The target is an acyl carrier protein from Alphaproteobacteria.

Target sequence: MTNKVEDIEREILDLLAKQLPEGTQVSAEMRIARDLGLDSVGIMDFVMDIEDRFDISIPLDLIAELETVADLCTAARDLLKGAR

Starting binder: SEEEREEYIEEIADRLYEIVEEKAKDKEKPLKVLRKLIKKARKFKNLDHAAMILEFAFILILEEAKDDETILKILEKFIRKADKEKKAENQ

All structures and effects on binding described here are computed predictions, and none was measured.

The first mutant, I74K, ranked worse than the starting design. The binder's Ile74, in helix 4, had rested against the target's Val41, and with lysine there the model could not place the binder reliably. A charged side chain is probably a poor partner for valine's small, greasy surface.

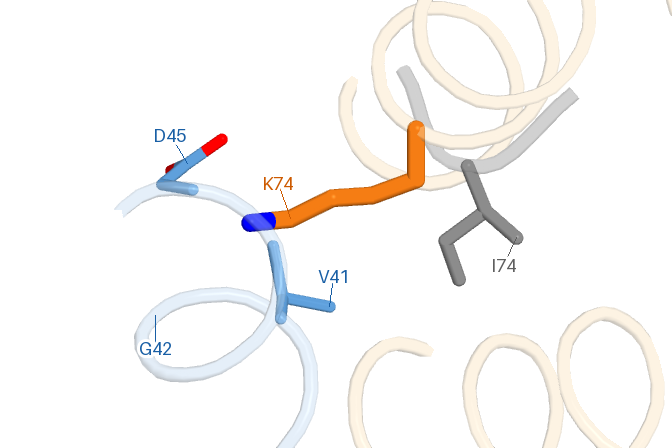
I74K overlaid on the earlier pose near target Val41, Gly42 and Asp45, with the old side chain gray, the new one orange and the target's residues blue. Here and below, any dashes link polar atoms that lie close in one sampled model; some don't hold up in repeat predictions, and the text doesn't count them.

E64G/K81L/K84F/E85P was a far poorer predicted binder, with no dependable pose. Originally, Glu64 in binder helix 3 hydrogen-bonded to target Ser40. In helix 4, Lys81 and Lys84 formed salt bridges with target Glu51 and Asp52, respectively, and Glu85 bonded to the backbone of target Leu60. All these polar side chains went at once, and glycine and proline tend to destabilize helices, so the blame could not be assigned.

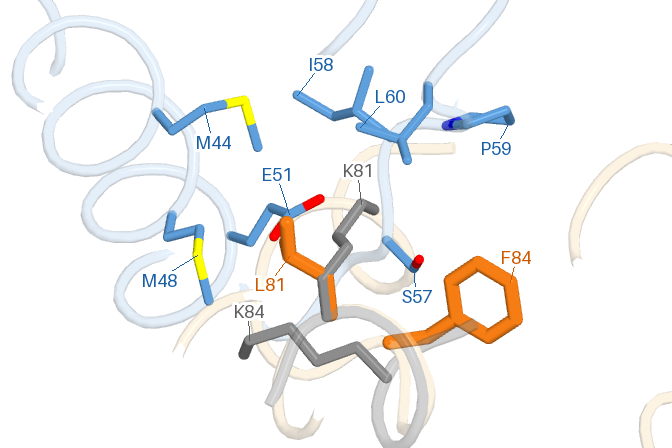
K81L and K84F overlaid on the earlier pose, with target residues including Met48, Glu51, Ser57 and Leu60.

K81L alone was also predicted to bind far worse. The binder's Lys81 had lain against target Leu60, paired with Glu51, and hydrogen-bonded to Ser57 and the Ile58 backbone. Leucine can offer the hydrocarbon contact but none of the polar ones, and the docking became uncertain. This suggested that the lysine's amino group was an important anchor.

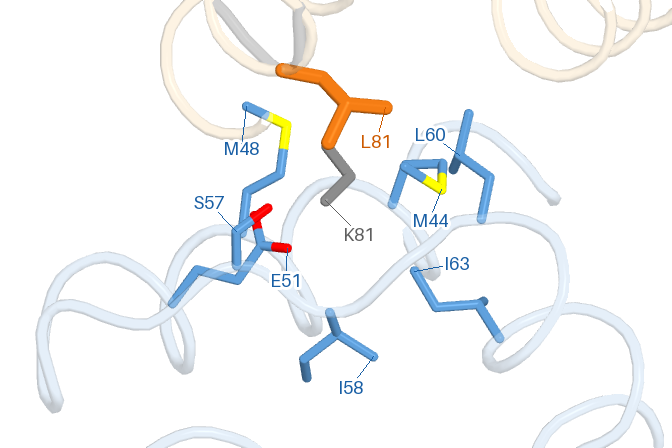
K81L overlaid on the earlier pose, near target Glu51, Ser57, Ile58 and Leu60.

E64I was expected to hurt. The binder's Glu64 had sat uncomfortably near the like charge of target Asp39, but it also touched Val41 and hydrogen-bonded to the side chain and backbone of Ser40. Isoleucine removed the repulsion, yet no convincing pose emerged. A branched, nonpolar residue may be ill suited to this polar start of a target helix.

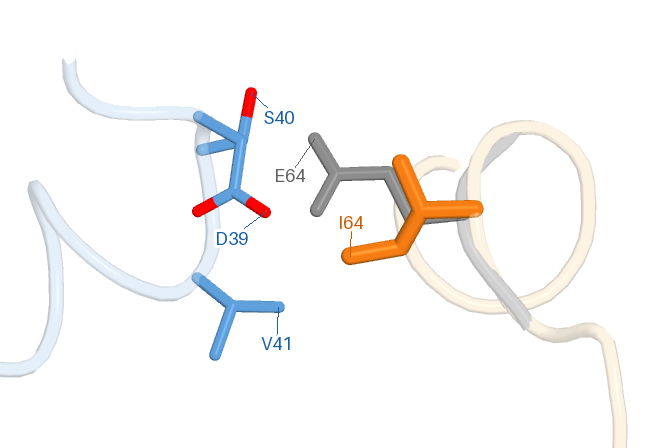
E64I overlaid on the earlier pose, beside target Asp39, Ser40 and Val41.

K77D/K84L ranked worse and left the binder's placement in doubt. In helix 4, Lys77 had reached across target Val41 and Met48 and paired with Asp45, while Lys84 had paired with Asp52. The mutant gave up both positive charges and brought a negative one to an acidic surface. That was a plausible cause, though the substitutions were not separated.

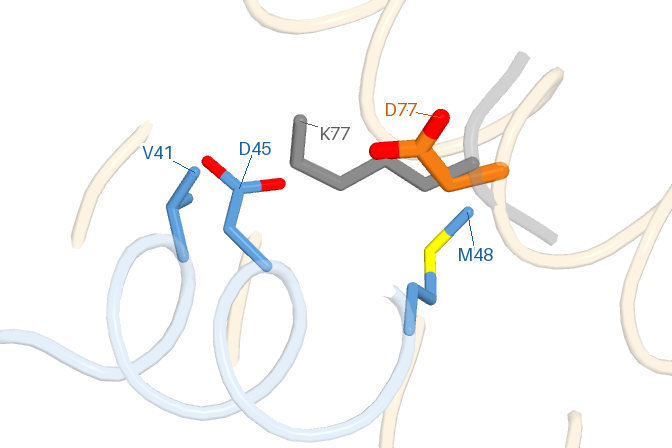
K77D beside target Val41, Asp45 and Met48.

K77L was a far better predicted binder and became the running best. Leucine gave up the salt bridge to target Asp45 and instead lay against Asp45 and Met48. Meanwhile the binder's Arg80, already paired with target Asp52, gained salt bridges to Asp45 and Asp49 and a hydrogen bond to the Met48 backbone. The likely explanation was a better division of labor, with leucine covering the methionine while arginine served the nearby acids.

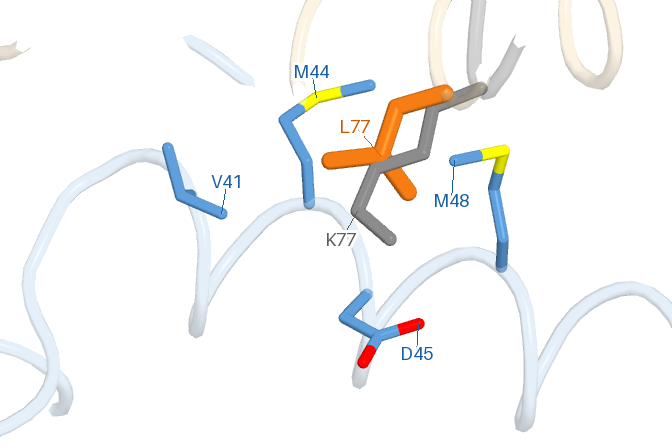
K77L among target Val41, Met44, Asp45 and Met48.

Built on that design, E64K/L77W/F78M/K81I was far less likely to bind, by the model, which found no reliable arrangement. It reversed the charge at binder position 64, put a bulky ring in place of Leu77, and replaced Phe78, which had touched target Met44 and Leu60. It also removed Lys81. Given the K81L result, that loss was the leading suspect, though the others could have contributed.

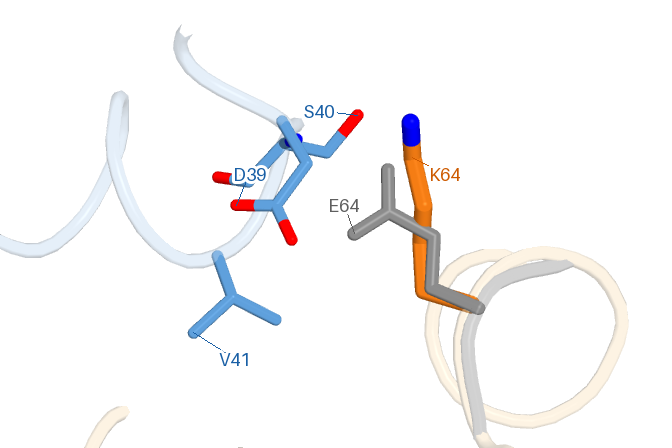
E64K overlaid on the earlier pose, near target Asp39, Ser40 and Val41.

E64M/K73W/L77N/R80N also ranked far worse than the running best. The binder lost Glu64's hydrogen bonds to target Ser40 and Val41, and tryptophan replaced Lys73, which had touched Val41 from helix 4. Short, neutral asparagines could presumably reproduce neither Leu77's nonpolar contact with target Met48 nor Arg80's salt bridges. The pose was too uncertain to show which loss mattered most.

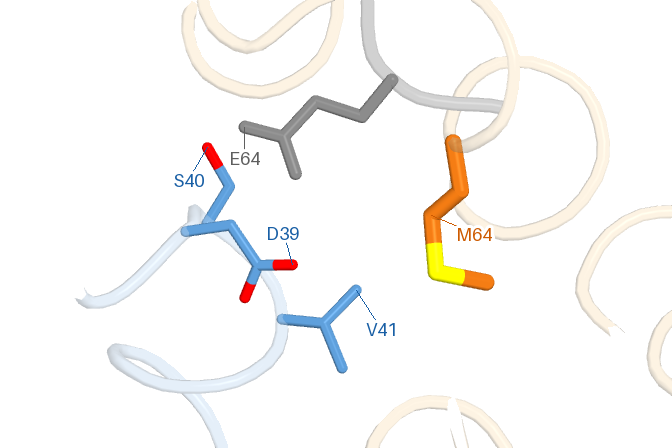
E64M beside target Asp39, Ser40 and Val41.

L60F/E64H left predicted binding about the same and was not kept. In helix 3, the binder's Leu60 had touched only target Ser40, whereas phenylalanine also reached Val41 and Met44. His64 lay against Ser40 and Val41, without glutamate's hydrogen bonds or its repulsion from Asp39. Gains and losses may have cancelled, or both changes may have been harmless.

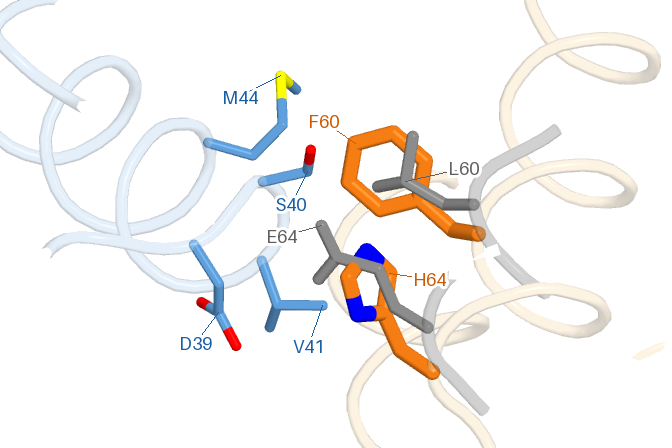
E64H and L60F with target Asp39, Ser40, Val41 and Met44.

R80K made no clear difference to the ranking, so arginine stayed. Lysine kept the contact with target Met48 and the salt bridge to Asp52, but lost the links to Asp45, Asp49 and the Met48 backbone. The binder's Leu77 also lost touch with Asp45 and Met48. Apparently a long, positive side chain was enough at position 80, and the full arginine network was dispensable.

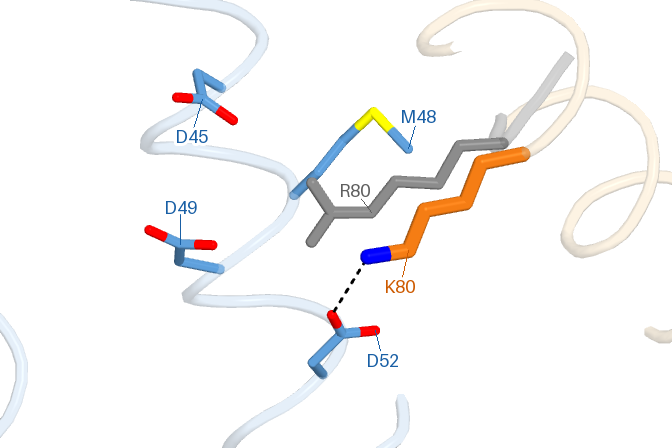
R80K near target Asp45, Met48, Asp49 and Asp52.

L60M/K84R was predicted to bind better and became the new running best. The binder's Met60 extended the contact with target Ser40 to include Val41. Arg84 kept lysine's contacts with target Glu51, Ser57 and Asp52, and added a salt bridge to Asp55 and a hydrogen bond to the Ile56 backbone, as its broad guanidinium group is well equipped to do. Binder Glu64 lost its bond to the Ser40 backbone. Either substitution, or both, could have supplied the gain.

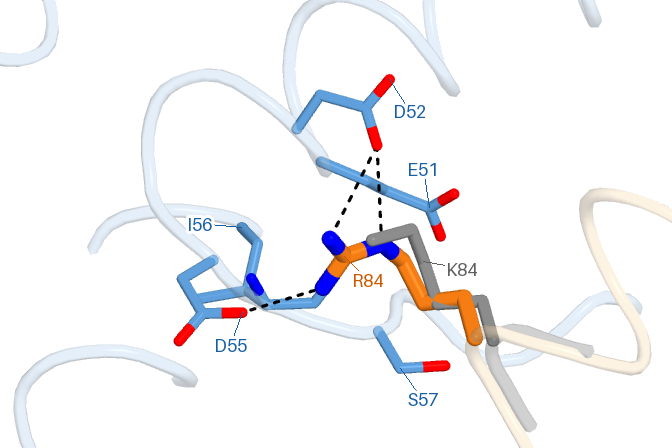
K84R with target Glu51, Asp52, Asp55, Ile56 and Ser57.

K73H ranked about level with that design and was dropped. The binder's Lys73 had touched target Val41, while histidine hydrogen-bonded to Asp45 instead. Nearby, binder Glu64 gained contact with Val41, Leu77 lost it, and Arg80 let go of Asp45. The net effect looked like a reshuffling of partners.

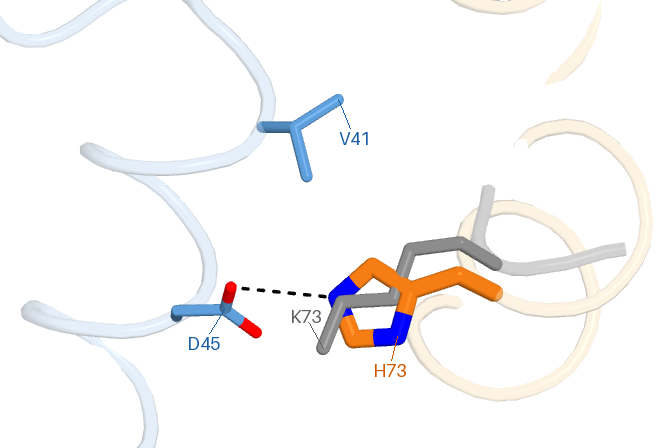
K73H near target Val41 and Asp45.

L77K, which restored the original lysine, was a far poorer predicted binder. Leu77 had covered target Val41, Asp45 and Met48; lysine kept Val41 and paired with Asp45, but no longer touched Met48. The binder's Arg80 lost its salt bridges to Asp45 and Asp49, and Phe78 lost contact with target Met44. This mirrored K77L and supported the idea that nonpolar packing was worth more here than a direct salt bridge.

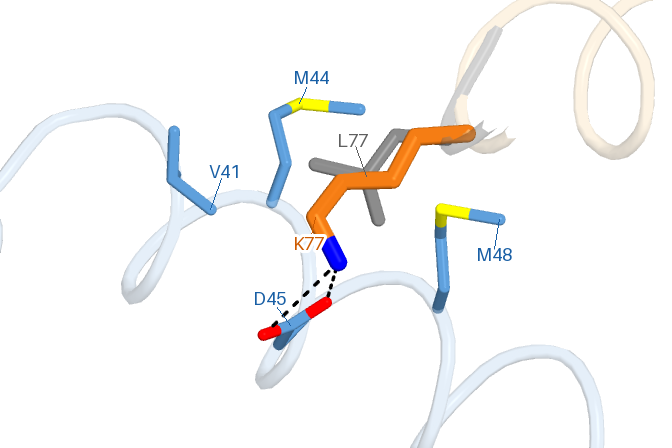
L77K among target Val41, Met44, Asp45 and Met48.

R80M was expected to hurt. Methionine still lay against target Met48, but could not replace arginine's salt bridges to Asp45, Asp49 and Asp52. Neighboring contacts shifted too: binder Leu77 gained target Met44, while Phe78 lost it and Lys81 lost Met48. Since lysine had been tolerated at position 80, the missing positive charge was the most likely cause.

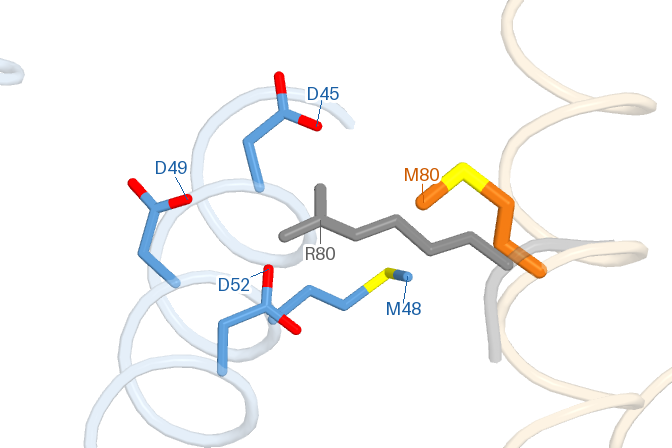
R80M near target Asp45, Met48, Asp49 and Asp52.

A88G had essentially no predicted effect and was not carried forward. The binder's Ala88, near the end of helix 4, had only grazed target Ser57, and glycine made no consistent contact. There was apparently little to lose at this edge of the interface.

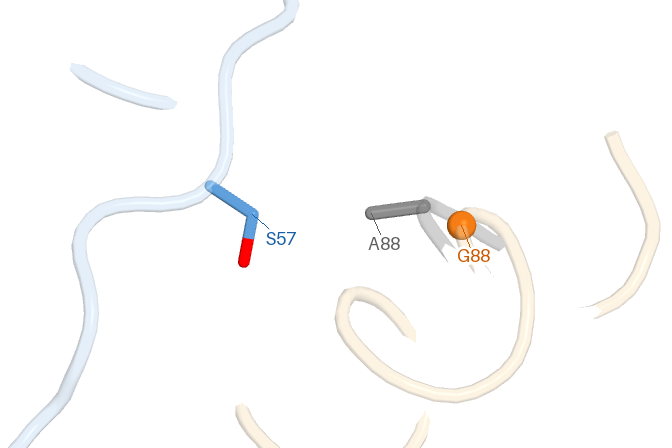
A88G near target Ser57.

F56N/M60S ranked worse. In binder helix 3, Phe56 had lain against target Leu60 and Ala64, and Met60 against Ser40 and Val41. Asn56 only brushed the target's Leu60, and Ser60 made no lasting contact. Small polar residues probably left this largely nonpolar surface poorly covered, though their separate costs were unknown.

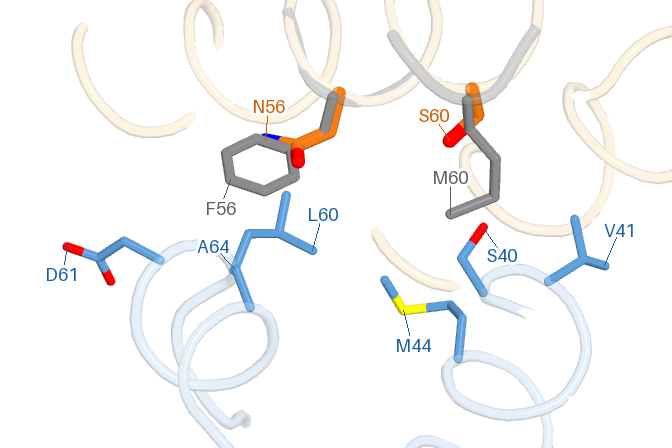
F56N and M60S with target Ser40, Val41, Met44, Leu60, Asp61 and Ala64.

M60I/F78M/R84N/E85I was a better predicted binder and took over as the running best. The binder's Ile85 lay against target Leu60, where glutamate had hydrogen-bonded to Ser57, and Asn84 traded arginine's salt bridges to Asp52 and Asp55 for a hydrogen bond to Glu51. Ile60 kept target Ser40 but lost Val41, and Met78 kept Met44 but lost Leu60. Binder Glu64 gained hydrogen bonds to the Ser40 and Val41 backbone, while Arg80 lost Asp45.

The new nonpolar contact at position 85 may have helped, but no substitution was isolated, and with so many contacts lost the improvement had no obvious explanation.

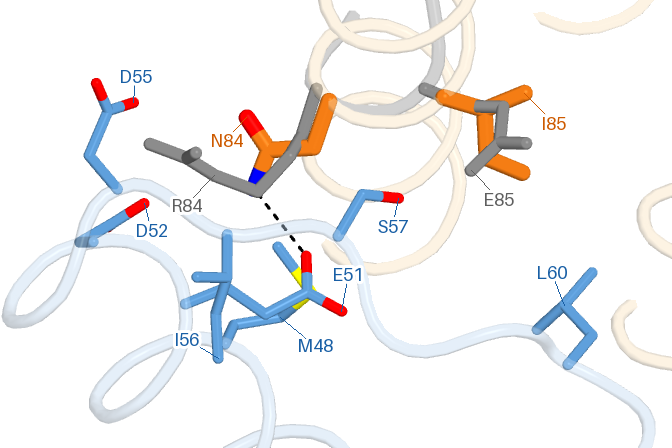
R84N and E85I with target residues including Glu51, Asp52, Asp55, Ser57 and Leu60.

E64S was about as likely to bind as the running best, by the model, and was not adopted. Serine only skimmed target Ser40 and Val41, giving up glutamate's hydrogen bonds along with its repulsion from Asp39. The binder's Glu63 stepped in to bond with Ser40, while Met78 lost contact with target Met44. That substitute bond and the charge relief may explain why serine was tolerated where isoleucine had not been.

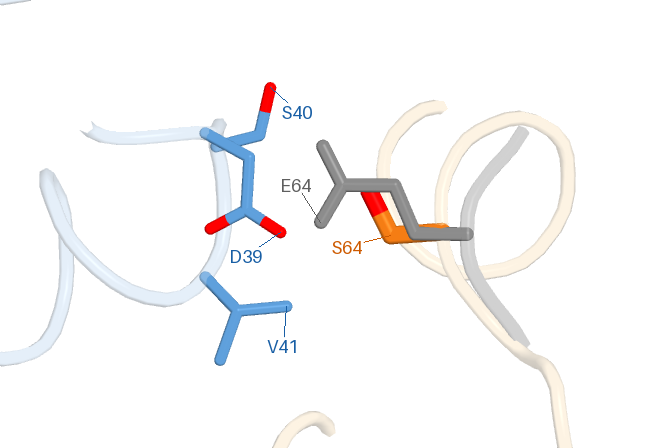
E64S beside target Asp39, Ser40 and Val41.

The best design overall was therefore the M60I/F78M/R84N/E85I mutant, which differed from the start by L60I/K77L/F78M/K84N/E85I. It ranked far better than the starting binder, and its interface was predicted with confidence.

Final binder: SEEEREEYIEEIADRLYEIVEEKAKDKEKPLKVLRKLIKKARKFKNLDHAAMILEFAFIIILEEAKDDETILKILELMIRKADNIKKAENQ

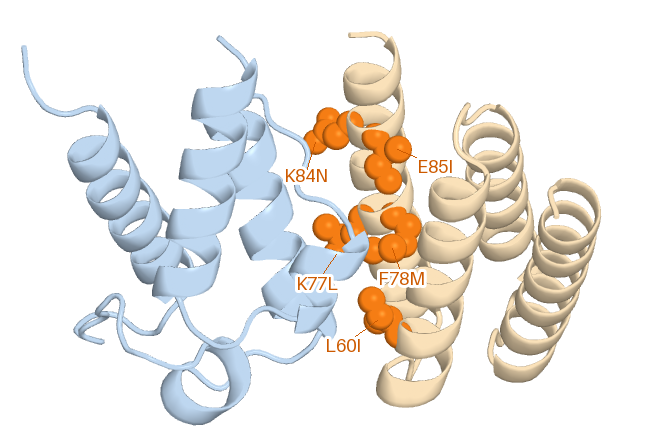
The whole final complex, with the target pale blue, the binder pale orange and the side chains that differ from the start shown as orange spheres.

For this target, the predictions favored nonpolar cover over Val41, Met44, Met48 and Leu60, with positive charges placed at the acids alongside. The clearest preferences were in binder helix 4: leucine at 77, against the target helix carrying Met44 and Met48; lysine at 81, reaching Glu51, Ser57 and the Ile58 backbone; arginine or lysine at 80, facing Asp52; and isoleucine over lysine at 74, against Val41.

With less direct evidence, they also favored hydrophobic side chains at binder positions 56 and 60. The final design's Met52, Ile53, Phe56 and Ile85 all touched target Leu60, and its Met78 touched Met44. Position 64, by target Ser40, accepted glutamate, serine or, alongside L60F, histidine. Positions 73 and 88 tolerated modest changes, and 84 did not have to be charged.

The changes to avoid, by the model, were lysine at binder positions 74 or 77, nonpolar replacements at 80 or 81, isoleucine at 64, and small polar residues at 56 and 60 together. Acidic as the target is, a salt bridge was not always favored over nonpolar packing.